# Fitting a nanobody to a Spo0E-like protein

The starting design was a 120-residue nanobody, modelled against a largely helical surface of a Spo0E-like sporulation regulatory protein from Nitrobacteraceae. Every structure and binding outcome here was computed rather than measured.

Target sequence: MDRNLVLLNRNIARLRRDVRLQSCEIEQLIAADLDCTPAAQRLMRAQADLVLFIERRERLIAPAAHER

Starting nanobody: EVQLVESGGGLVQPGGSLTLSCAASGFTFSNATMAWYRQAPGKKRELVAGVIGAGVTLYMDSVKGRFTISRDNAKNSVYLQMNSLRAEDTAVYYCAANVVDGSGDAQFYWGQGTLVTVSS

Modelled complex:
Amino acid sequence: MDRNLVLLNRNIARLRRDVRLQSCEIEQLIAADLDCTPAAQRLMRAQADLVLFIERRERLIAPAAHER
Amino acid sequence: EVQLVESGGGLVQPGGSLTLSCAASGFTFSNATMAWYRQAPGKKRELVAGVIGAGVTLYMDSVKGRFTISRDNAKNSVYLQMNSLRAEDTAVYYCAANVVDGSGDAQFYWGQGTLVTVSS
């Protein structure tokens, strides 16, 4: 198994868990009529990081579909 | 069969304005976190603006005060109003959706992108 792919998949899984936890926190803050802006910022930053890791994984899986 | 279709890109002079639109289908729009990303040549794709289902927005610092993200749930659409455009805003702009599927996992979808060129 490619070690780089294993590490990418591990980071992707961690970021997916982070997104889920932050989404739950936002729901709780909204239900309590509290400010969710910092949690929403953390959520959207985690989503942006997840995008970068997913893009890197796709390059590893299908390098022939892209000019090298 | 999630679809995100961007439009509104083009060539504009510095200081000009553009409105980007993204039409979405194939998912429950009101549950999704919608965002605009951009990618300039030779650079990483970066978040520009986002809006969560509850309406809270986020902007990157370099666009704050110049760009406005909005959503229209009746039309399943998200917009990016871009004012006071600068050369460094030149990029392909992508509409994105983070959608929770039936298993509770977040799924991430992209549009095809729309090119914005700011040139003097």
């Amino acid at each position: 198994m490619d070690r780089n792919l294993v590490l990418l998949n591990r980071n992707i899984a961690r970021l997916r868990r982070d997104v889920r936890l932050q989404s739950c926190e936002i729901e709780q803050l909204i239900a309590a009529d509290l400010d969710c802006t910092p949690a929403a910022q953390r959520l959207m930053r985690a989503q942006a990081d997840l995008v970068l890791f997913i893009e890197r994984r796709e390059r590893l899986i299908a390098p022939a579909a892209h000019e090298r | 069969e999630v679809q995100l279709v961007e439009s509104g890109g083009g060539l504009v002079q510095p200081g000009g304005s553009l409105t980007l639109s993204c039409a979405a289908s194939g998912f429950t729009f009101s549950n999704a976190t919608m965002a605009w990303y951009r990618q300039a040549p030779g650079k990483k794709r970066e978040l520009v603006a986002g809006v969560i289902g509850a309406g809270v927005t986020l902007y990157m610092d370099s666009v704050k005060g110049r760009f406005t993200i909005s959503r229209d749930n009746a039309k399943n659409s998200v917009y990016l109003q871009m004012n006071s455009l600068r050369a460094e805003d030149t990029a392909v702009y992508y509409c994105a959706a983070n959608v929770v599927d039936g298993s509770g996992d977040a799924q991430f979808y992209w549009g095809q992108g729309t090119l914005v060129t700011v040139s003097s």

Residues are numbered sequentially along each chain, without an antibody numbering scheme.

The nanobody used all three binding loops. In CDR1, T33 lay against target M44 and Q47. In CDR2, I52, V56 and L58 covered target T37, A40, Q41 and M44, while A54 met target I30. In CDR3, N98 touched target Q47, F108 rested on target V51, and A106 made a backbone hydrogen bond to target R16.

The framework took part too. Its Y37, L47 and W110 gathered around target A48 and V51, and its R45 formed a salt bridge with target E55. Each trial changed the working design, meaning the best one so far.

## Trial 1: A106D

Under A106D, in CDR3, predicted binding was far worse. Alanine had made a backbone hydrogen bond to target R16, and an aspartate might seem a natural partner for that arginine. But the variant could not be placed reliably on the target, leaving no contacts to explain the loss. The starting design stayed.

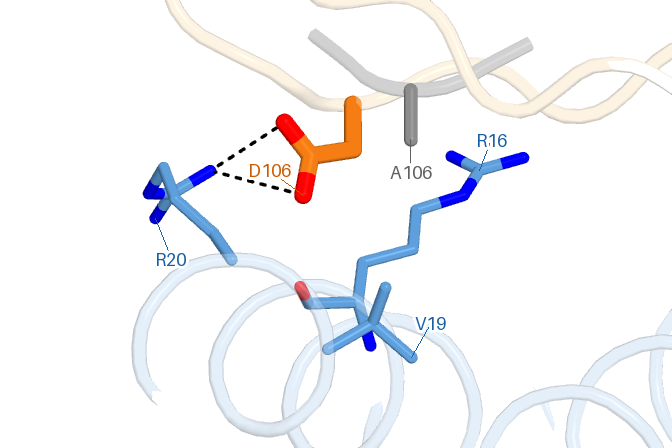
A106D beside target R16, V19 and R20, with the old side chain in gray, the new one in orange and target residues in blue. Here and below, any dashes link polar atoms that lie close in one sampled model; some don't hold up in repeat predictions, and the text doesn't count them.

## Trial 2: V56K

The V56K variant was predicted to lose a great deal of affinity. Valine in CDR2 had sat against target T37 and A40, whereas the lysine variant found no convincing binding position. A long, charged side chain may be a poor match for those small residues, and the mutation was dropped.

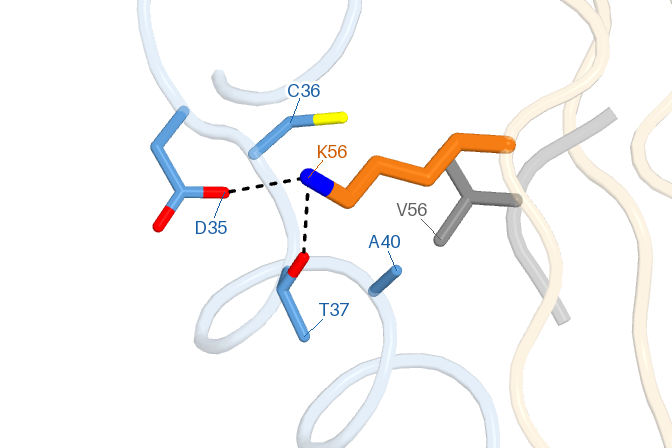
V56K with target D35, C36, T37 and A40.

## Trial 3: G53H

Versus the working design, the G53H variant was modelled as a much stronger binder. Neither glycine nor histidine at this CDR2 position kept a steady contact with the target. The new contacts appeared in CDR3, where F108 added packing against target Q47 and L50.

Replacing a flexible glycine may have restrained the loop and adjusted how the nanobody sat, though the contacts do not establish that. G53H became part of the working design.

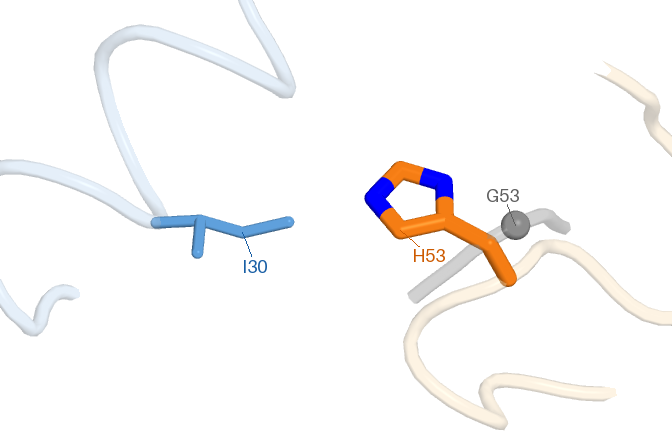
G53H shown with target I30.

## Trial 4: G50A

For predicted binding, G50A was very harmful. This CDR2 glycine had only grazed target M44, yet adding a methyl group left the complex without a dependable arrangement. The likely value of glycine here was the room it left for neighbouring side chains, and it was retained.

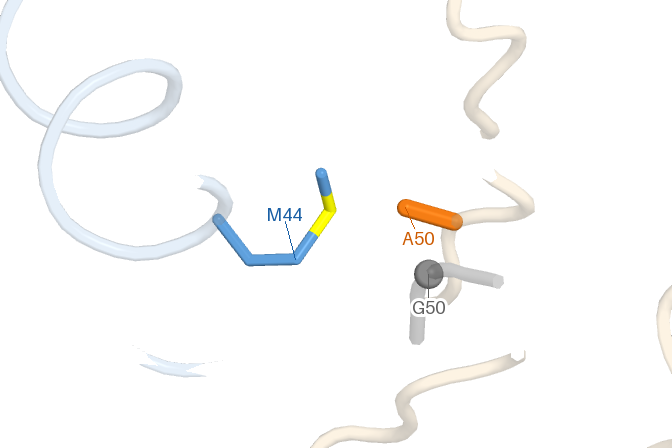
G50A next to target M44.

## Trial 5: V56E

With V56E, computed binding was far worse. Glutamate kept valine's contacts with target T37 and A40, added a hydrogen bond to that threonine and reached target C36. Binder A54 also gained packing on target I30.

However, the new carboxylate lay close to target D35. Repulsion, along with the cost of shielding a charge from water, probably outweighed the extra contacts. With both charges having fared badly, compact, neutral valine stayed.

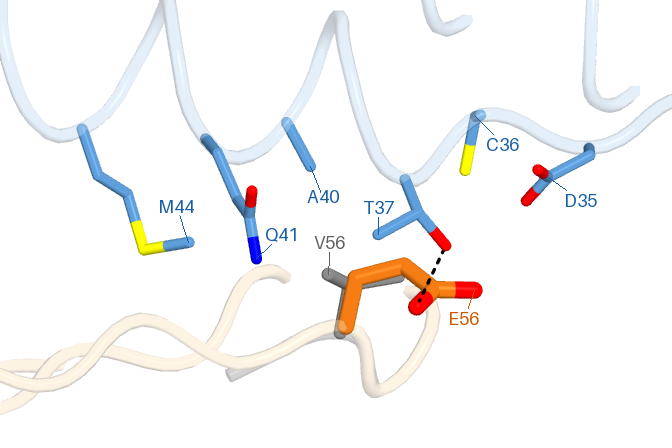
V56E among target D35, C36, T37, A40, Q41 and M44.

## Trial 6: T33Y

The T33Y variant was expected to lose affinity. Threonine in CDR1 had touched target M44 and Q47 and hydrogen bonded to the latter. Tyrosine lay against target L43 and Q47, giving up both the methionine contact and the hydrogen bond. The larger ring presumably put its hydroxyl out of position. New contacts from binder H53 and A54 to target I30 did not rescue the variant.

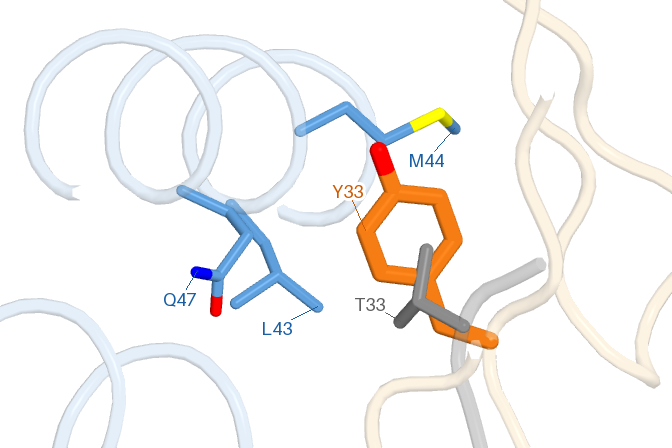
T33Y with target L43, M44 and Q47.

## Trial 7: I52A

Compared with the working design, I52A was predicted to be the weaker binder. Isoleucine in CDR2 had nestled against target A40 and M44, which alanine could scarcely reach. Binder H53 picked up a contact with target I30, but that apparently did not repay the lost hydrophobic packing. Isoleucine was kept.

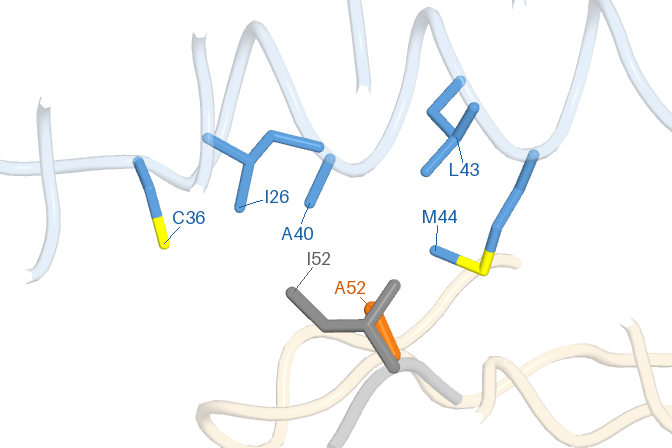
I52A with target I26, C36, A40, L43 and M44.

## Trial 8: F108R

For modelled binding, F108R was highly damaging. The phenylalanine in CDR3 had covered target Q47, L50 and V51, and with arginine no trustworthy bound structure emerged. This largely nonpolar patch probably offered little to compensate for burying a charge, so the working design was unchanged.

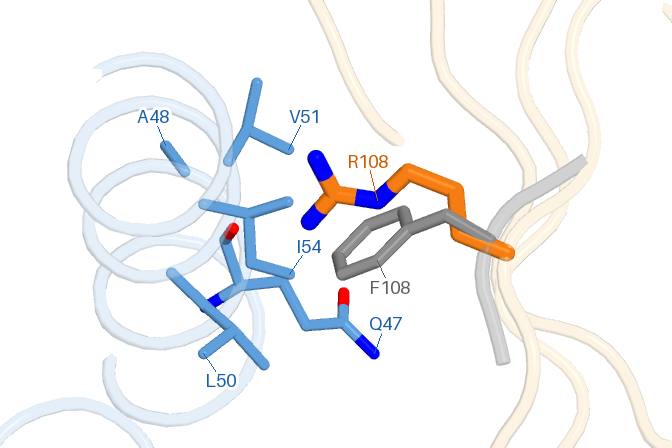
F108R laid onto the earlier design's pose, with target Q47, A48, L50, V51 and I54.

## Trial 9: A106D

Under A106D, now made on the design carrying G53H, predicted binding was better. In place of alanine's backbone hydrogen bond, aspartate formed a salt bridge with target R16 and also leaned on target V19. Elsewhere, binder K44 came near the similarly charged target R56, apparently a tolerable cost.

The same mutation had been far worse in trial 1, and the two backgrounds differed only by G53H. Perhaps histidine settled the nanobody into a position where the charges could pair. The working design now carried G53H and A106D.

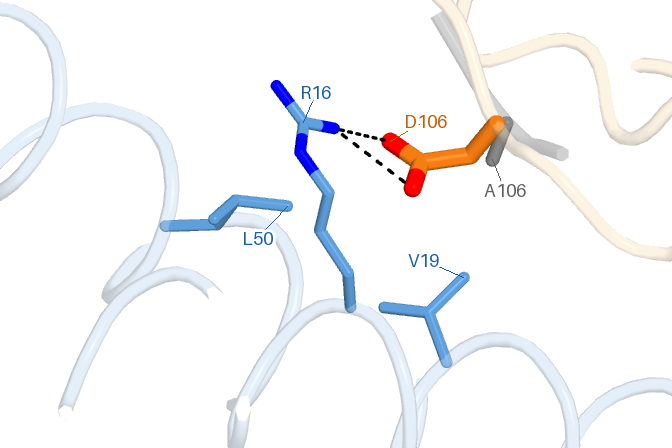
A106D with target R16, V19 and L50.

## Trial 10: F108E

The F108E variant was computed to lose affinity. Glutamate made its own salt bridge to target R16 but abandoned the ring's contacts with target Q47, L50 and V51. Binder N98 also lost its hydrogen bond to target Q47. A second acid for an arginine already paired with binder D106 seems to have been a poor exchange for that packing, and it was not kept.

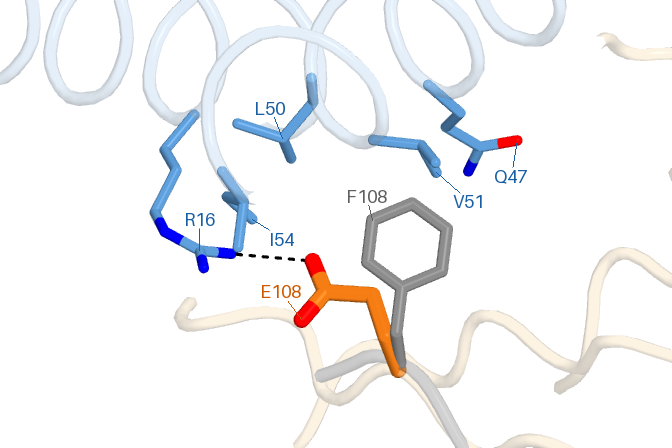
F108E with target R16, Q47, L50, V51 and I54.

## Trial 11: F108L

Against the working design, F108L came out as the weaker predicted binder. Although hydrophobic, leucine merely brushed target V51 and no longer covered target Q47 or L50. Two polar links went as well: binder N98 to target Q47, and binder D106 to target R16. This suggests that phenylalanine's broad ring both filled the patch and helped position CDR3. It stayed in place.

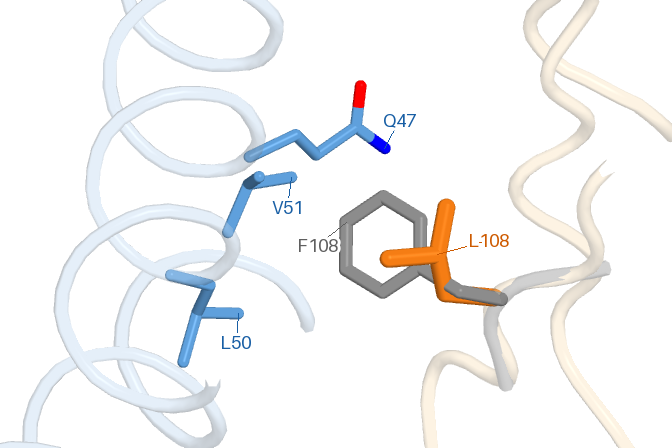
F108L with target Q47, L50 and V51.

## Trial 12: T33Y

For computed binding, T33Y on the design carrying both G53H and A106D was very harmful. Tyrosine touched only target Q47, again losing threonine's hydrogen bond to it and the contact with target M44. The setback in both backgrounds pointed to a preference for a small polar side chain, and threonine remained.

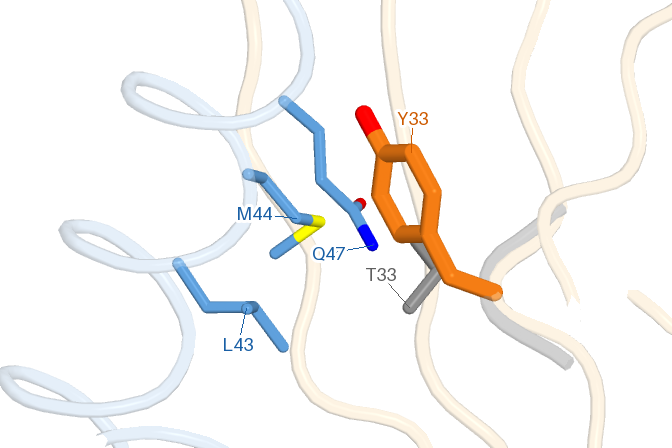
T33Y beside target L43, M44 and Q47.

## Trial 13: L58W

With L58W, modelled binding was far worse. Leucine in CDR2 had fitted against target Q41, M44 and R45, but the tryptophan variant had no well-defined placement. Its rigid double ring may have been too bulky for a space that leucine already filled. The mutation was set aside.

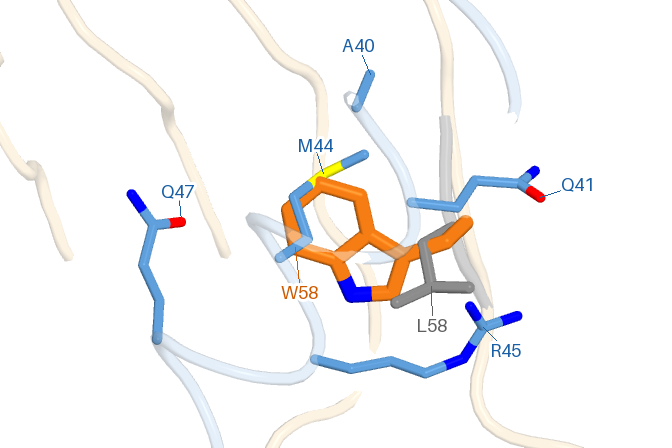
L58W laid onto the earlier design's pose, with target A40, Q41, M44, R45 and Q47.

## Trial 14: G50V

The G50V variant was predicted to lose much of its affinity. Glycine had been in only faint contact with target M44, and valine, like alanine before it, left the binding position uncertain. Together the two results suggested that there was little room for any side chain, and glycine stayed.

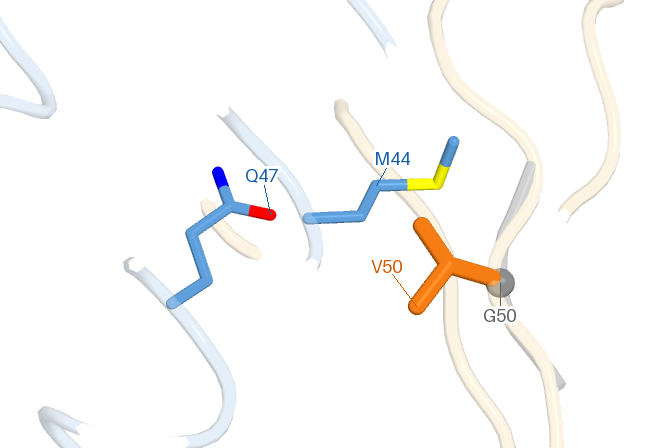
G50V laid onto the earlier design's pose, with target M44 and Q47.

## Trial 15: N98L

Versus the working design, N98L was expected to be a much weaker binder. Leucine at this CDR3 position still touched target Q47 but could not make asparagine's hydrogen bond. Binder F108 lost target Q47 and gained target I54, while binder Y37 lost target A48. Since the two side chains are similar in size, the amide probably mattered for keeping the interface aligned. Asparagine was retained.

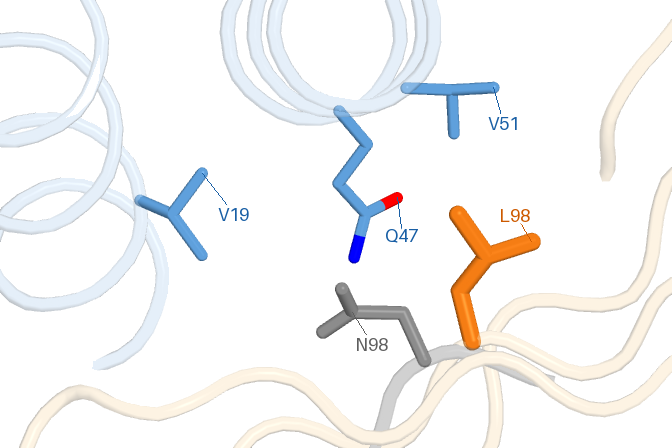
N98L with target V19, Q47 and V51.

## Trial 16: A54D

For predicted binding, A54D was a large setback. Alanine in CDR2 only skimmed target I30 in the working design, whereas aspartate pressed against it. The closer contact likely came at a price, because an isoleucine side chain cannot replace the water that surrounds a carboxylate. Alanine was kept.

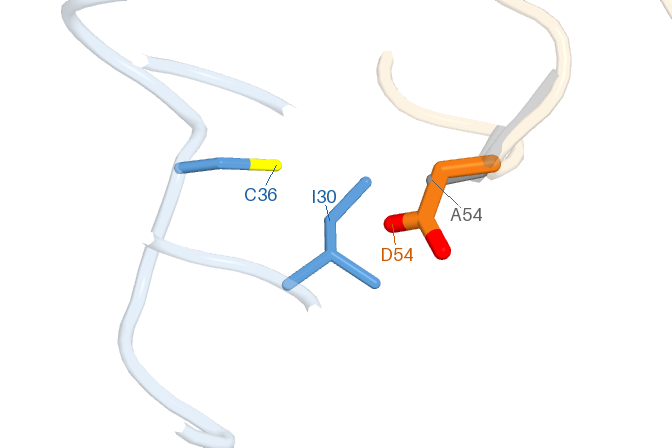
A54D with target I30 and C36.

## Trial 17: V56K

Under V56K, this time alongside G53H and A106D, computed binding was far worse. Valine's fit against target T37 and A40 again gave way to a complex that could not be modelled with confidence. Lysine might have been expected to pair with nearby target D35, but the results at this position suggested that a short nonpolar side chain mattered more. Valine stayed.

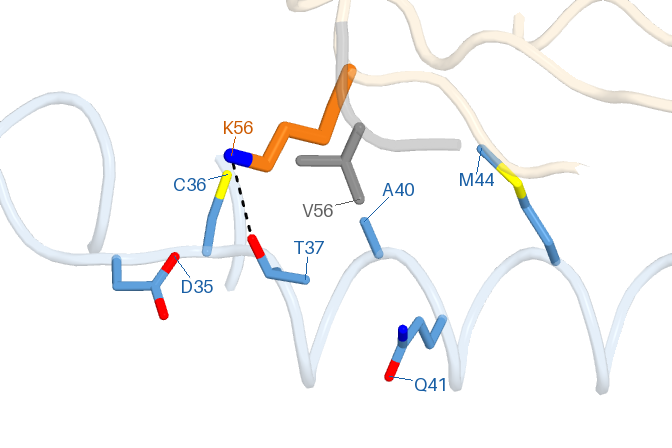
V56K among target D35, C36, T37, A40, Q41 and M44.

## Trial 18: D106L

The D106L variant was predicted to suffer a large drop in affinity. Leucine kept the contact with target V19 and reached target Q47, but the salt bridge to target R16 was replaced by a backbone hydrogen bond. Binder N98 also lost its hydrogen bond to target Q47. The added packing apparently could not make up for those polar links, and aspartate was retained.

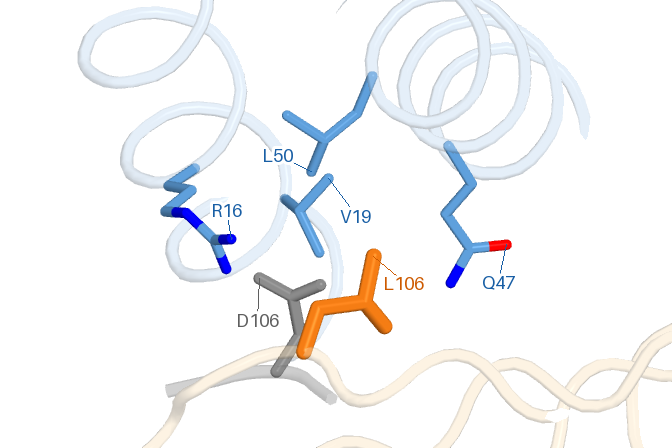
D106L with target R16, V19, Q47 and L50.

## The final design

The best design overall was the one from trial 9, carrying G53H and A106D. It was predicted to bind far better than the start, and its interface was modelled with confidence.

Final nanobody: EVQLVESGGGLVQPGGSLTLSCAASGFTFSNATMAWYRQAPGKKRELVAGVIHAGVTLYMDSVKGRFTISRDNAKNSVYLQMNSLRAEDTAVYYCAANVVDGSGDDQFYWGQGTLVTVSS

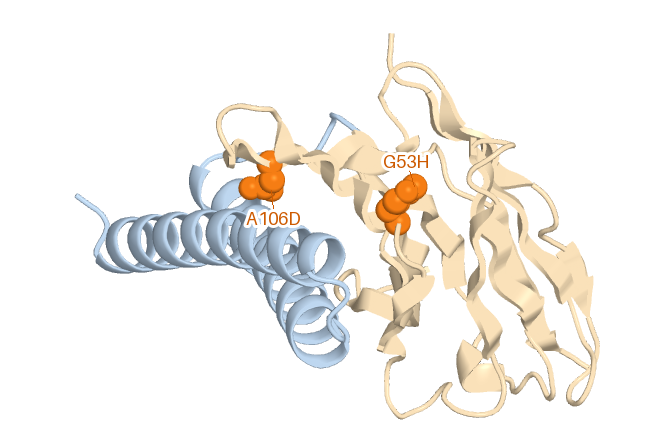
The whole final complex, with the target in pale blue, the binder in pale orange and the side chains changed by G53H and A106D as orange spheres.

## What this target wants from a binder

The predictions favored closely fitted nonpolar side chains along the target's helical face. Binder I52, V56 and L58 covered the stretch from target T37 to R45. Further along, binder F108 spanned target Q47, L50 and V51, with framework Y37, L47 and W110 around target A48 and V51. Size appeared to matter in both directions, since shrinking binder positions 52 or 108 hurt, as did enlarging 58.

They also favored specific polar partners: small hydrogen-bonding residues at binder 33 and 98 for target Q47, and aspartate at binder 106 for target R16. That aspartate helped only once binder H53 was present, although the histidine made no steady target contact itself. The salt bridge from binder R45 to target E55 was present in both the starting and final designs but was never tested.

The changes to avoid, by these predictions, were charges at binder 56 or 108, an acid at 54, tyrosine at 33, leucine at 98 or 106, and even a small side chain in place of G50. Extra contacts were no guarantee of improvement when the side chain's size or chemistry did not suit its patch of the target.